A nanobody against a PbsX family transcriptional regulator

The nanobody covers a patch of its target, a PbsX family transcriptional regulator, where several beta strands meet a polar loop. The strands offer aromatic and aliphatic side chains bordered by polar ones, while the loop presents charged residues, a histidine and backbone groups available for hydrogen bonding.

Target sequence: MSATFSVTKWDEQPVSEEMIDFPINRVQAEYELEGDLKGKAWVEYLLYYLESNKEDGHLATARITGFLHFEGQYKGKTGTFTAAEKGIFDKGSLDSPGMIIKGTGELHSLVGSYQYDFVGDNSKLILDFKDNE

Starting nanobody sequence: QVQLVESGGGLVQPGGSLRLSCAASGFPISNAWASWVRQAPGEGFEWVSSIDFNGNAYDGDSAKGRFTTSRDDAKNTLYLQMSNLQPEDTGVYYCATTRSLFTPSGPDSWGQGTQVTVSS

Folding the sequences together gives this model.
């Protein structure tokens, strides 16, 4: 099971404007999803930068923690879920699995996890979901 | 529709100055990692400078002391102020942006470039 996602908003700001060389940024992001998940996700992250690259921001290494909130459809079932994400972004590779905390609506019994996978020009979520009625 | 358009290039004598502009549309330039990159005839791309998501500017070795990169969020425009230009600065100057850390590869948008020619 999978869904493609596209980033439609990425608002990254320093957590503190007062602290010099503070390596944590807050990100507010939004995704559009197609496939086995169809809808929109809202995302709140904290990024701790272990390394940065002055020439290309994609060559950074950062630890990630945060939450993803999805609203839409999973295989025709309508509702929401919130997941916790924790992992690392390393030079264009994202290892930050999400674990479902809670679902609502027709997704109220949804449990499981997902993983990020980048393939060619598309970005994907690989889903391992269970509907434990 | 996402678009980047460079302008401000031209012919200038050694020691002269130019200001390049990169007008962004379809997204806020303040939400992007933005770079200036140049290409001399028959050569590869050379990184000139960047502004990160936090607004901090970084200069390549060829730019230090001579070029200043800035961003005007109200005009949605990236600038490169060049001074003391030399013939080796001749090339096409591109702006490039990364609008999200979570993309599969380097910059997701490039302009068409603006020509800078430094000669007597």
């Amino acid at each position: 099971m999978s869904a493609t996602f596209s980033v439609t908003k990425w608002d990254e700001q320093p957590v503190s404007e007062e602290m010099i060389d503070f390596p944590i940024n807050r990100v507010q992001a939004e995704y559009e999803l197609e496939g086995d998940l169809k809808g929109k996700a809202w995302v709140e992250y904290l990024l701790y930068y272990l390394e940065s690259n002055k020439e290309d921001g994609h060559l950074a290494t950062a630890r990630i923690t945060g939450f993803l909130h999805f609203e839409g459809q999973y295989k025709g079932k309508t509702g929401t879920f919130t997941a916790a994400e924790k992992g690392i972004f390393d030079k264009g590779s994202l290892d930050s699995p999400g674990m479902i905390i809670k679902g609502t609506g027709e997704l109220h019994s949804l449990v499981g996890s997902y993983q990020y996978d980048f393939v060619g020009d598309n970005s994907k979520l690989i889903l391992d979901f269970k509907d434990n009625e | 529709q996402v678009q980047l358009v460079e302008s401000g290039g031209g012919l200038v004598q050694p020691g002269g100055s130019l200001r390049l502009s990169c007008a962004a549309s379809g997204f806020p330039i303040s939400n992007a990692w933005a770079s200036w990159v140049r290409q001399a005839p028959g050569e590869g791309f050379e990184w000139v400078s960047s502004i990160d998501f936090n607004g901090n500017a970084y200069d390549g070795d060829s730019a230090k002391g001579r070029f200043t990169t800035s961003r005007d969020d109200a005009k949605n425009t990236l600038y490169l102020q060049m001074s003391n230009l030399q013939p080796e600065d001749t090339g096409v100057y591109y702006c490039a942006t990364t609008r999200s850390l979570f993309t599969p590869s380097g910059p997701d948008s490039w302009g068409q470039g603006t020509q800078v020619t430094v000669s007597s």

The structures here are predictions, and every gain or loss is computed from their interfaces rather than measured. Residues are numbered sequentially along each chain, without an antibody numbering scheme.

In the starting model, the binder's CDR3 reaches the hydrophobic patch around target W10 and F89, and CDR2 lies beside target E12, P14 and N25. Binder W33, W47, S50 and Y58 meet the target loop that runs from N53 to A60. Each variant is made from the best design so far, called the reference, and compared with it.

1. S35->H replaces a small CDR1 serine that only grazes target E55. The result is a predicted loss, and the starting design remains the reference. The variant cannot be placed on the target with confidence, so there are no new contacts to interpret. An imidazole ring may simply need more room than this position offers.

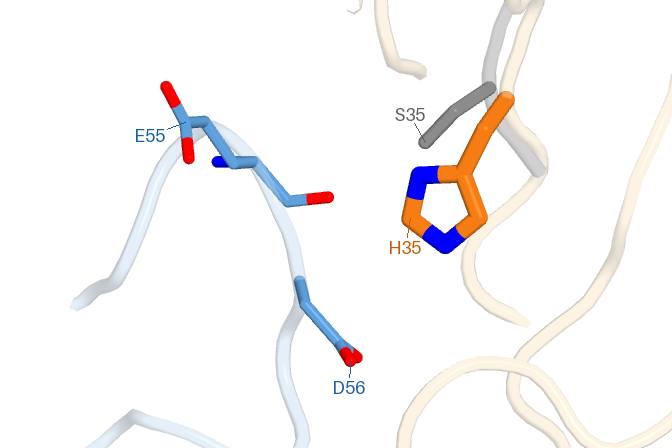
Binder S35->H near target E55 and D56, with the old side chain in gray, the new one in orange and target residues in blue. Only one of the repeated predictions is pictured each time, with dashes for its possible hydrogen bonds; the text goes by what most predictions agree on, which may be fewer bonds.

2. A32->V enlarges a CDR1 alanine that has no consistent contact with the target. Predicted binding is essentially unchanged, and the mutation is not kept. Valine finds no steady partner either, which suggests that its extra methyl groups are tolerated but add nothing to the interface.

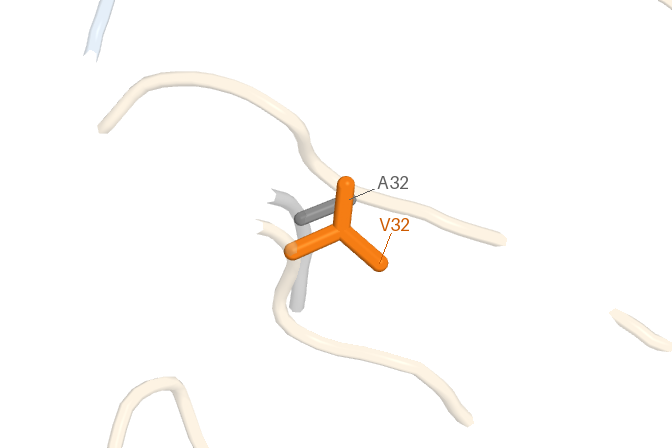
Binder A32->V, with no target residue close enough to be drawn.

3. G106->H adds a side chain in CDR3, where the glycine lightly brushes target D56 and H58. There is neither a predicted gain nor a loss, so glycine stays. The histidine lies against both residues and hydrogen-bonds to D56. Elsewhere, the backbone of binder L101 bonds to target H58, and binder P104 reaches target N122. These additions bring no net benefit, perhaps because burying polar groups costs about as much as the bonds return.

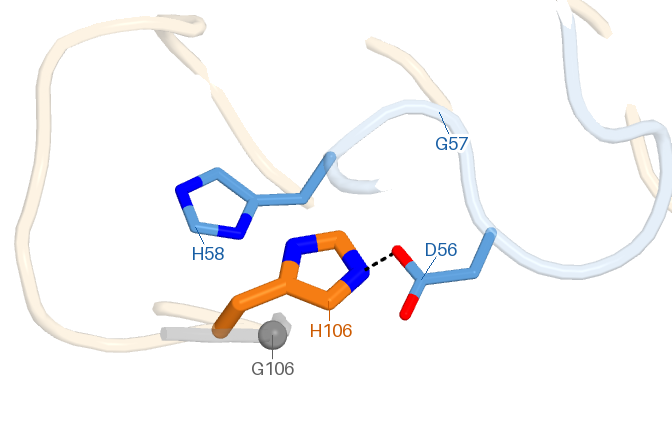
Binder G106->H beside target D56, G57 and H58.

4. L101->I moves the branch point of a CDR3 side chain that rests against target W10 and F89. The variant comes out level with the reference in predicted binding and is set aside. Isoleucine meets the same aromatic residues, so in this setting either aliphatic shape seems to serve.

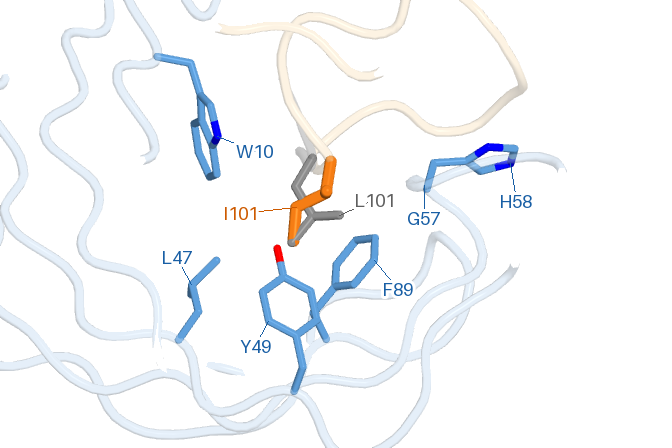
Binder L101->I among target W10, L47, Y49, H58 and F89.

5. N54->S/F102->G shortens side chains in CDR2 and CDR3. Binder N54 touches target P14 and hydrogen-bonds to N25, while binder F102 nests among target W10, Y45, I64, F89 and L94. A large predicted loss follows, and neither mutation is kept. No reliable binding arrangement emerges. Removing the phenyl ring from its hydrophobic pocket is the likelier cause, although the serine's contribution cannot be separated out.

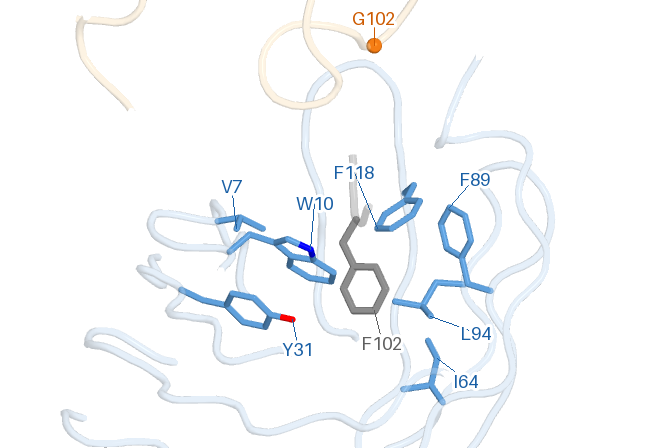
Binder F102->G, with the variant laid onto the reference pose, among target W10, I64, F89, L94 and F118.

6. T103->S takes a methyl group from a CDR3 threonine that leans on target H58. Predicted binding holds about steady, leaving the reference as it is. The serine hydrogen-bonds to H58 through its backbone in place of the threonine's packing contact. The methyl group by itself appears to matter little.

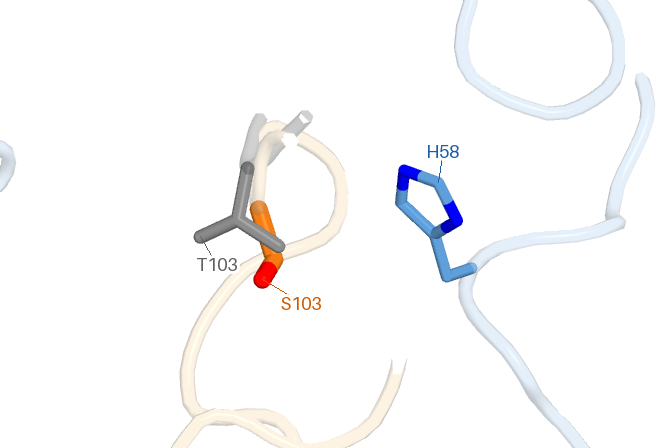
Binder T103->S next to target H58.

7. T103->G removes the whole side chain of the same threonine lying against target H58. This brings a large predicted gain, and the variant becomes the reference. The glycine only skims target H58, F89, G92 and F118, but other binder residues engage: the P104 backbone hydrogen-bonds to target H58, S105 meets target L59, and N31 meets target W10. Since serine gives no such benefit, CDR3 probably needs the backbone freedom or the minimal bulk of glycine to settle against the surface.

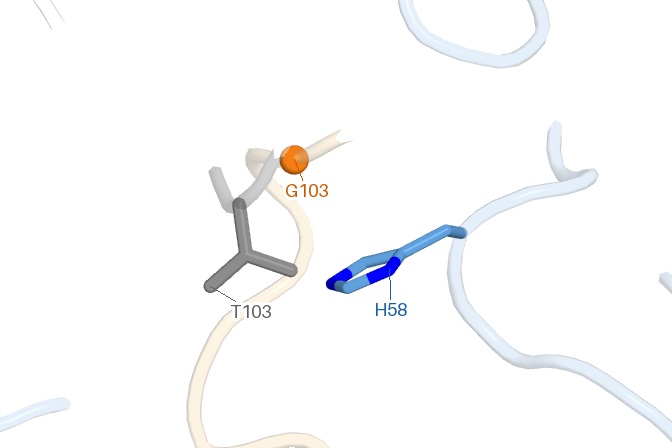
Binder T103->G next to target H58.

8. S35->Q puts a longer polar side chain on a CDR1 position that has no persistent target contact in the current reference. The outcome is a predicted loss, and serine is retained. Glutamine makes only glancing contact with target E55. Binder P104 picks up target D121, but binder N31 and S105 leave target W10 and L59, and the backbone bond from binder G106 to target D56 disappears. Together with the histidine result, this suggests that bulk at position 35 disturbs how the binder sits.

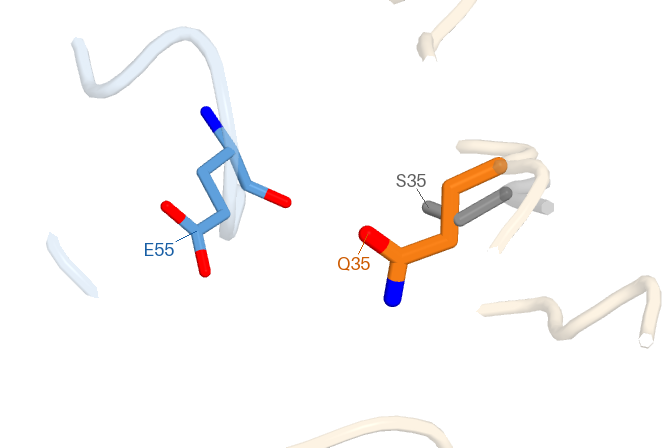
Binder S35->Q near target E55.

9. G103->T/S105->R restores the CDR3 threonine and adds a positive charge nearby. In the reference, binder G103 skims target H58, F89, G92 and F118, and binder S105 rests on target L59. The pair gives a predicted loss and is dropped. Arginine forms a salt bridge with target D121, and the threonine backbone bonds to target H58. However, binder S100 and P104 lose their backbone bonds to H58, as does binder G106 to target D56. That fits the idea that glycine lets CDR3 seat properly, though the arginine may share responsibility.

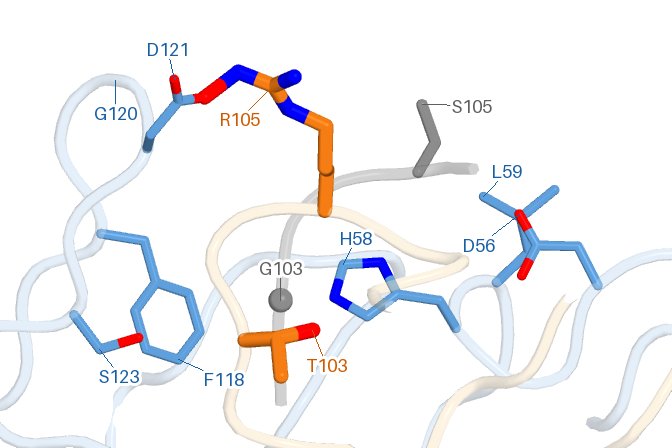
Binder G103->T/S105->R with target D56, H58, L59, F118 and D121.

10. N31->S shortens a CDR1 asparagine that lies against target W10. No appreciable change in binding is predicted, and asparagine stays. Serine has only faint contact with target W10 and D11, so the asparagine's packing on the tryptophan is probably a minor part of the interface.

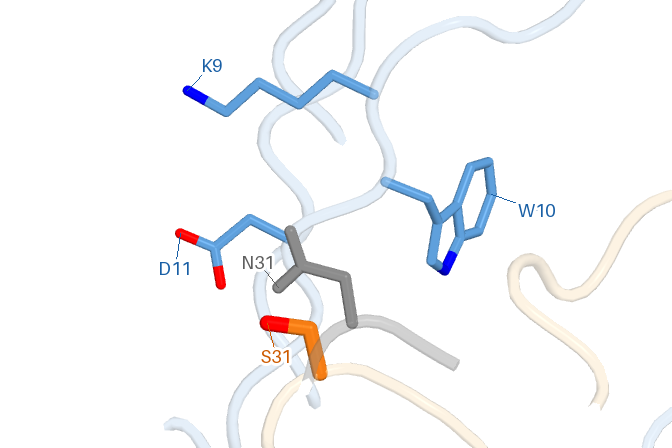
Binder N31->S beside target K9, W10 and D11.

11. I29->L/T98->I alters a CDR1 residue with no regular target contact and a CDR3 threonine that touches target H58. Together they yield a predicted gain, and both pass into the new reference. Binder L29 still has no steady partner, whereas I98 covers target G57 as well as H58. Binder W33 trades target N53 for E55, and binder N31 loses its contact with target W10. Broader coverage of the loop from position 98 is a plausible explanation, but an indirect effect of L29 on CDR1 cannot be excluded.

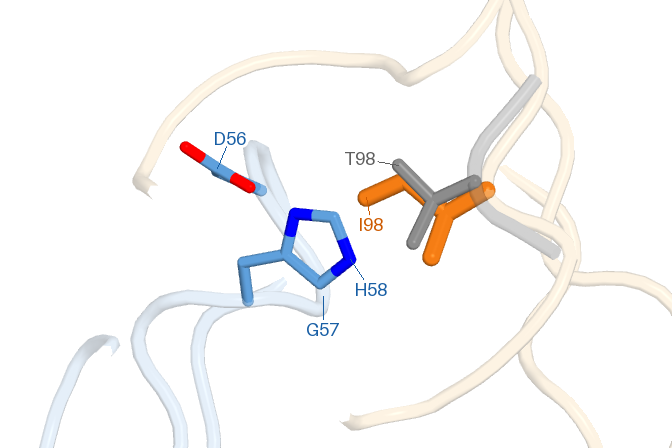
Binder T98->I beside target D56, G57 and H58.

12. N54->L exchanges the CDR2 amide that touches target P14 and hydrogen-bonds to N25 for a nonpolar group of similar size. A gain is predicted, and this variant takes over as the reference. Leucine lies along target E12, Q13 and N25. Binder F27 now reaches target T8 and K9, and binder N31 returns to target W10, while binder W33 and I98 let go of target E55 and G57, respectively. Polar residues also have carbon surfaces, and covering these may be worth more than a hydrogen bond for which water competes.

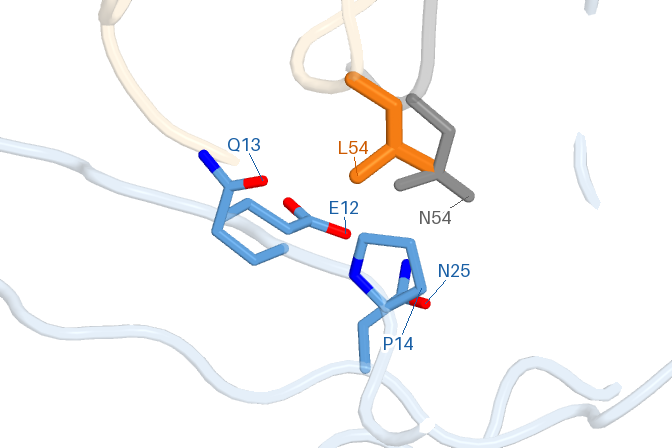
Binder N54->L with target E12, Q13, P14 and N25.

13. F102->E substitutes a carboxylate for the CDR3 ring enclosed by target W10, Y45, I64, F89, L94 and F118, at a residue whose backbone also bonds to target H58. The predicted loss is large, and phenylalanine stays. The model no longer gives a trustworthy placement of the binder. Glutamate would be costly to strip of water in such a hydrophobic pocket and could not replace the ring's packing. Here a single mutation ties the effect to position 102.

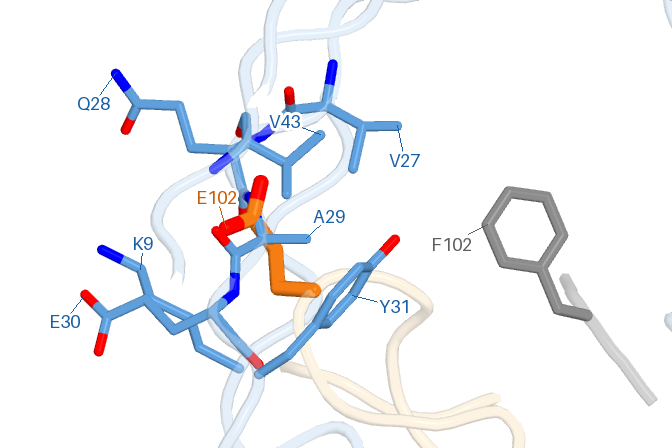
Binder F102->E, with the variant laid onto the reference pose, near target K9, V27, A29, Y31 and V43.

14. I98->Q makes a polar residue of the CDR3 isoleucine, which now contacts target D56 and H58. Predicted binding is much the same, so the reference keeps isoleucine. Glutamine lies against target G57 and H58, hydrogen-bonding to their backbones and to the D56 and H58 side chains, while binder F27 loses target K9. The loop seems to accept either nonpolar packing or a well-matched amide, whose bonds may just repay the cost of shedding water.

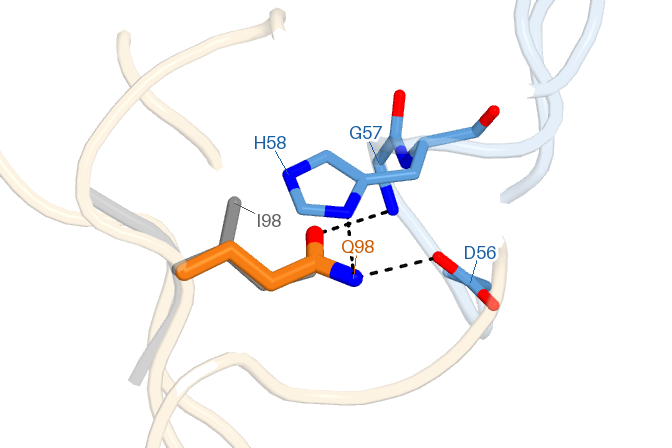
Binder I98->Q beside target D56, G57 and H58.

15. L101->I repeats an earlier mutation on the current reference, where the leucine still sits against target W10 and F89. This time it produces a predicted loss and is not adopted. Isoleucine keeps both partners and adds target Y49, and binder I98 regains target G57, but binder F27 and W33 lose target K9 and D56, respectively. The contacts do not clearly explain the difference from variant 4. Possibly the reseated CDR3 has less tolerance for branching close to the backbone.

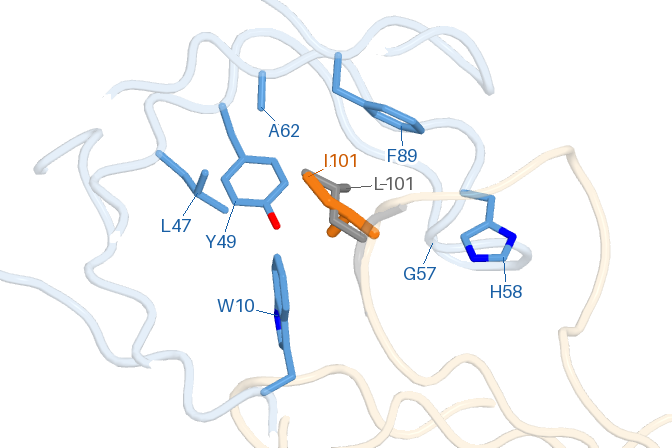
Binder L101->I among target W10, L47, Y49, H58, A62 and F89.

The best design overall is variant 12, which carries I29->L/N54->L/T98->I/T103->G. It shows a large predicted gain over the start, and its interface is modelled with confidence.

Final nanobody sequence: QVQLVESGGGLVQPGGSLRLSCAASGFPLSNAWASWVRQAPGEGFEWVSSIDFLGNAYDGDSAKGRFTTSRDDAKNTLYLQMSNLQPEDTGVYYCATIRSLFGPSGPDSWGQGTQVTVSS

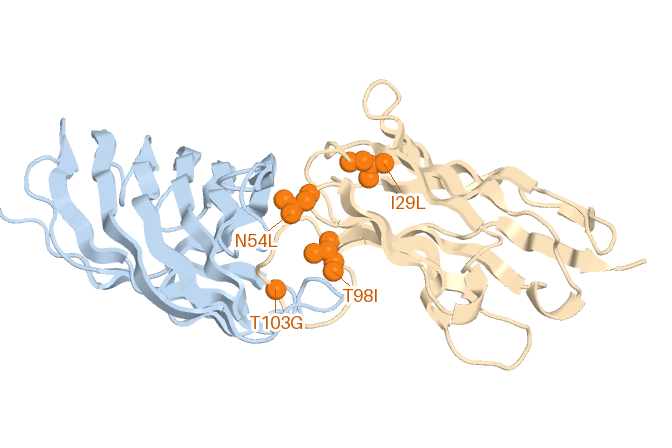
The whole final complex, with the target in pale blue, the binder in pale orange and the side chains that differ from the start as orange spheres.

Against this target, the predictions favor an aromatic anchor at binder position 102, where phenylalanine fills the pocket formed by target W10, Y45, I64, F89, L94 and F118, with binder L101 alongside. They also favor glycine at 103, in a CDR3 whose backbone hydrogen-bonds to target H58 and D56. Binder W33, W47, S50 and Y58 hold the loop around target K54, and binder F53 covers target W10 and E12, though no variant tests these residues.

Around that core, the models prefer leucine to asparagine at binder position 54 and, with L29 present, accept isoleucine or glutamine at 98. Binder positions 31 and 32 tolerate the modest changes tried. The predictions argue against placing an acid at 102 or otherwise giving up its ring, enlarging the serine at 35, returning threonine to 103, and using isoleucine at 101 once the other mutations are in place. An added hydrogen bond or salt bridge is no guarantee of a predicted gain, especially if the CDR3 backbone loses its own bonds to the target loop.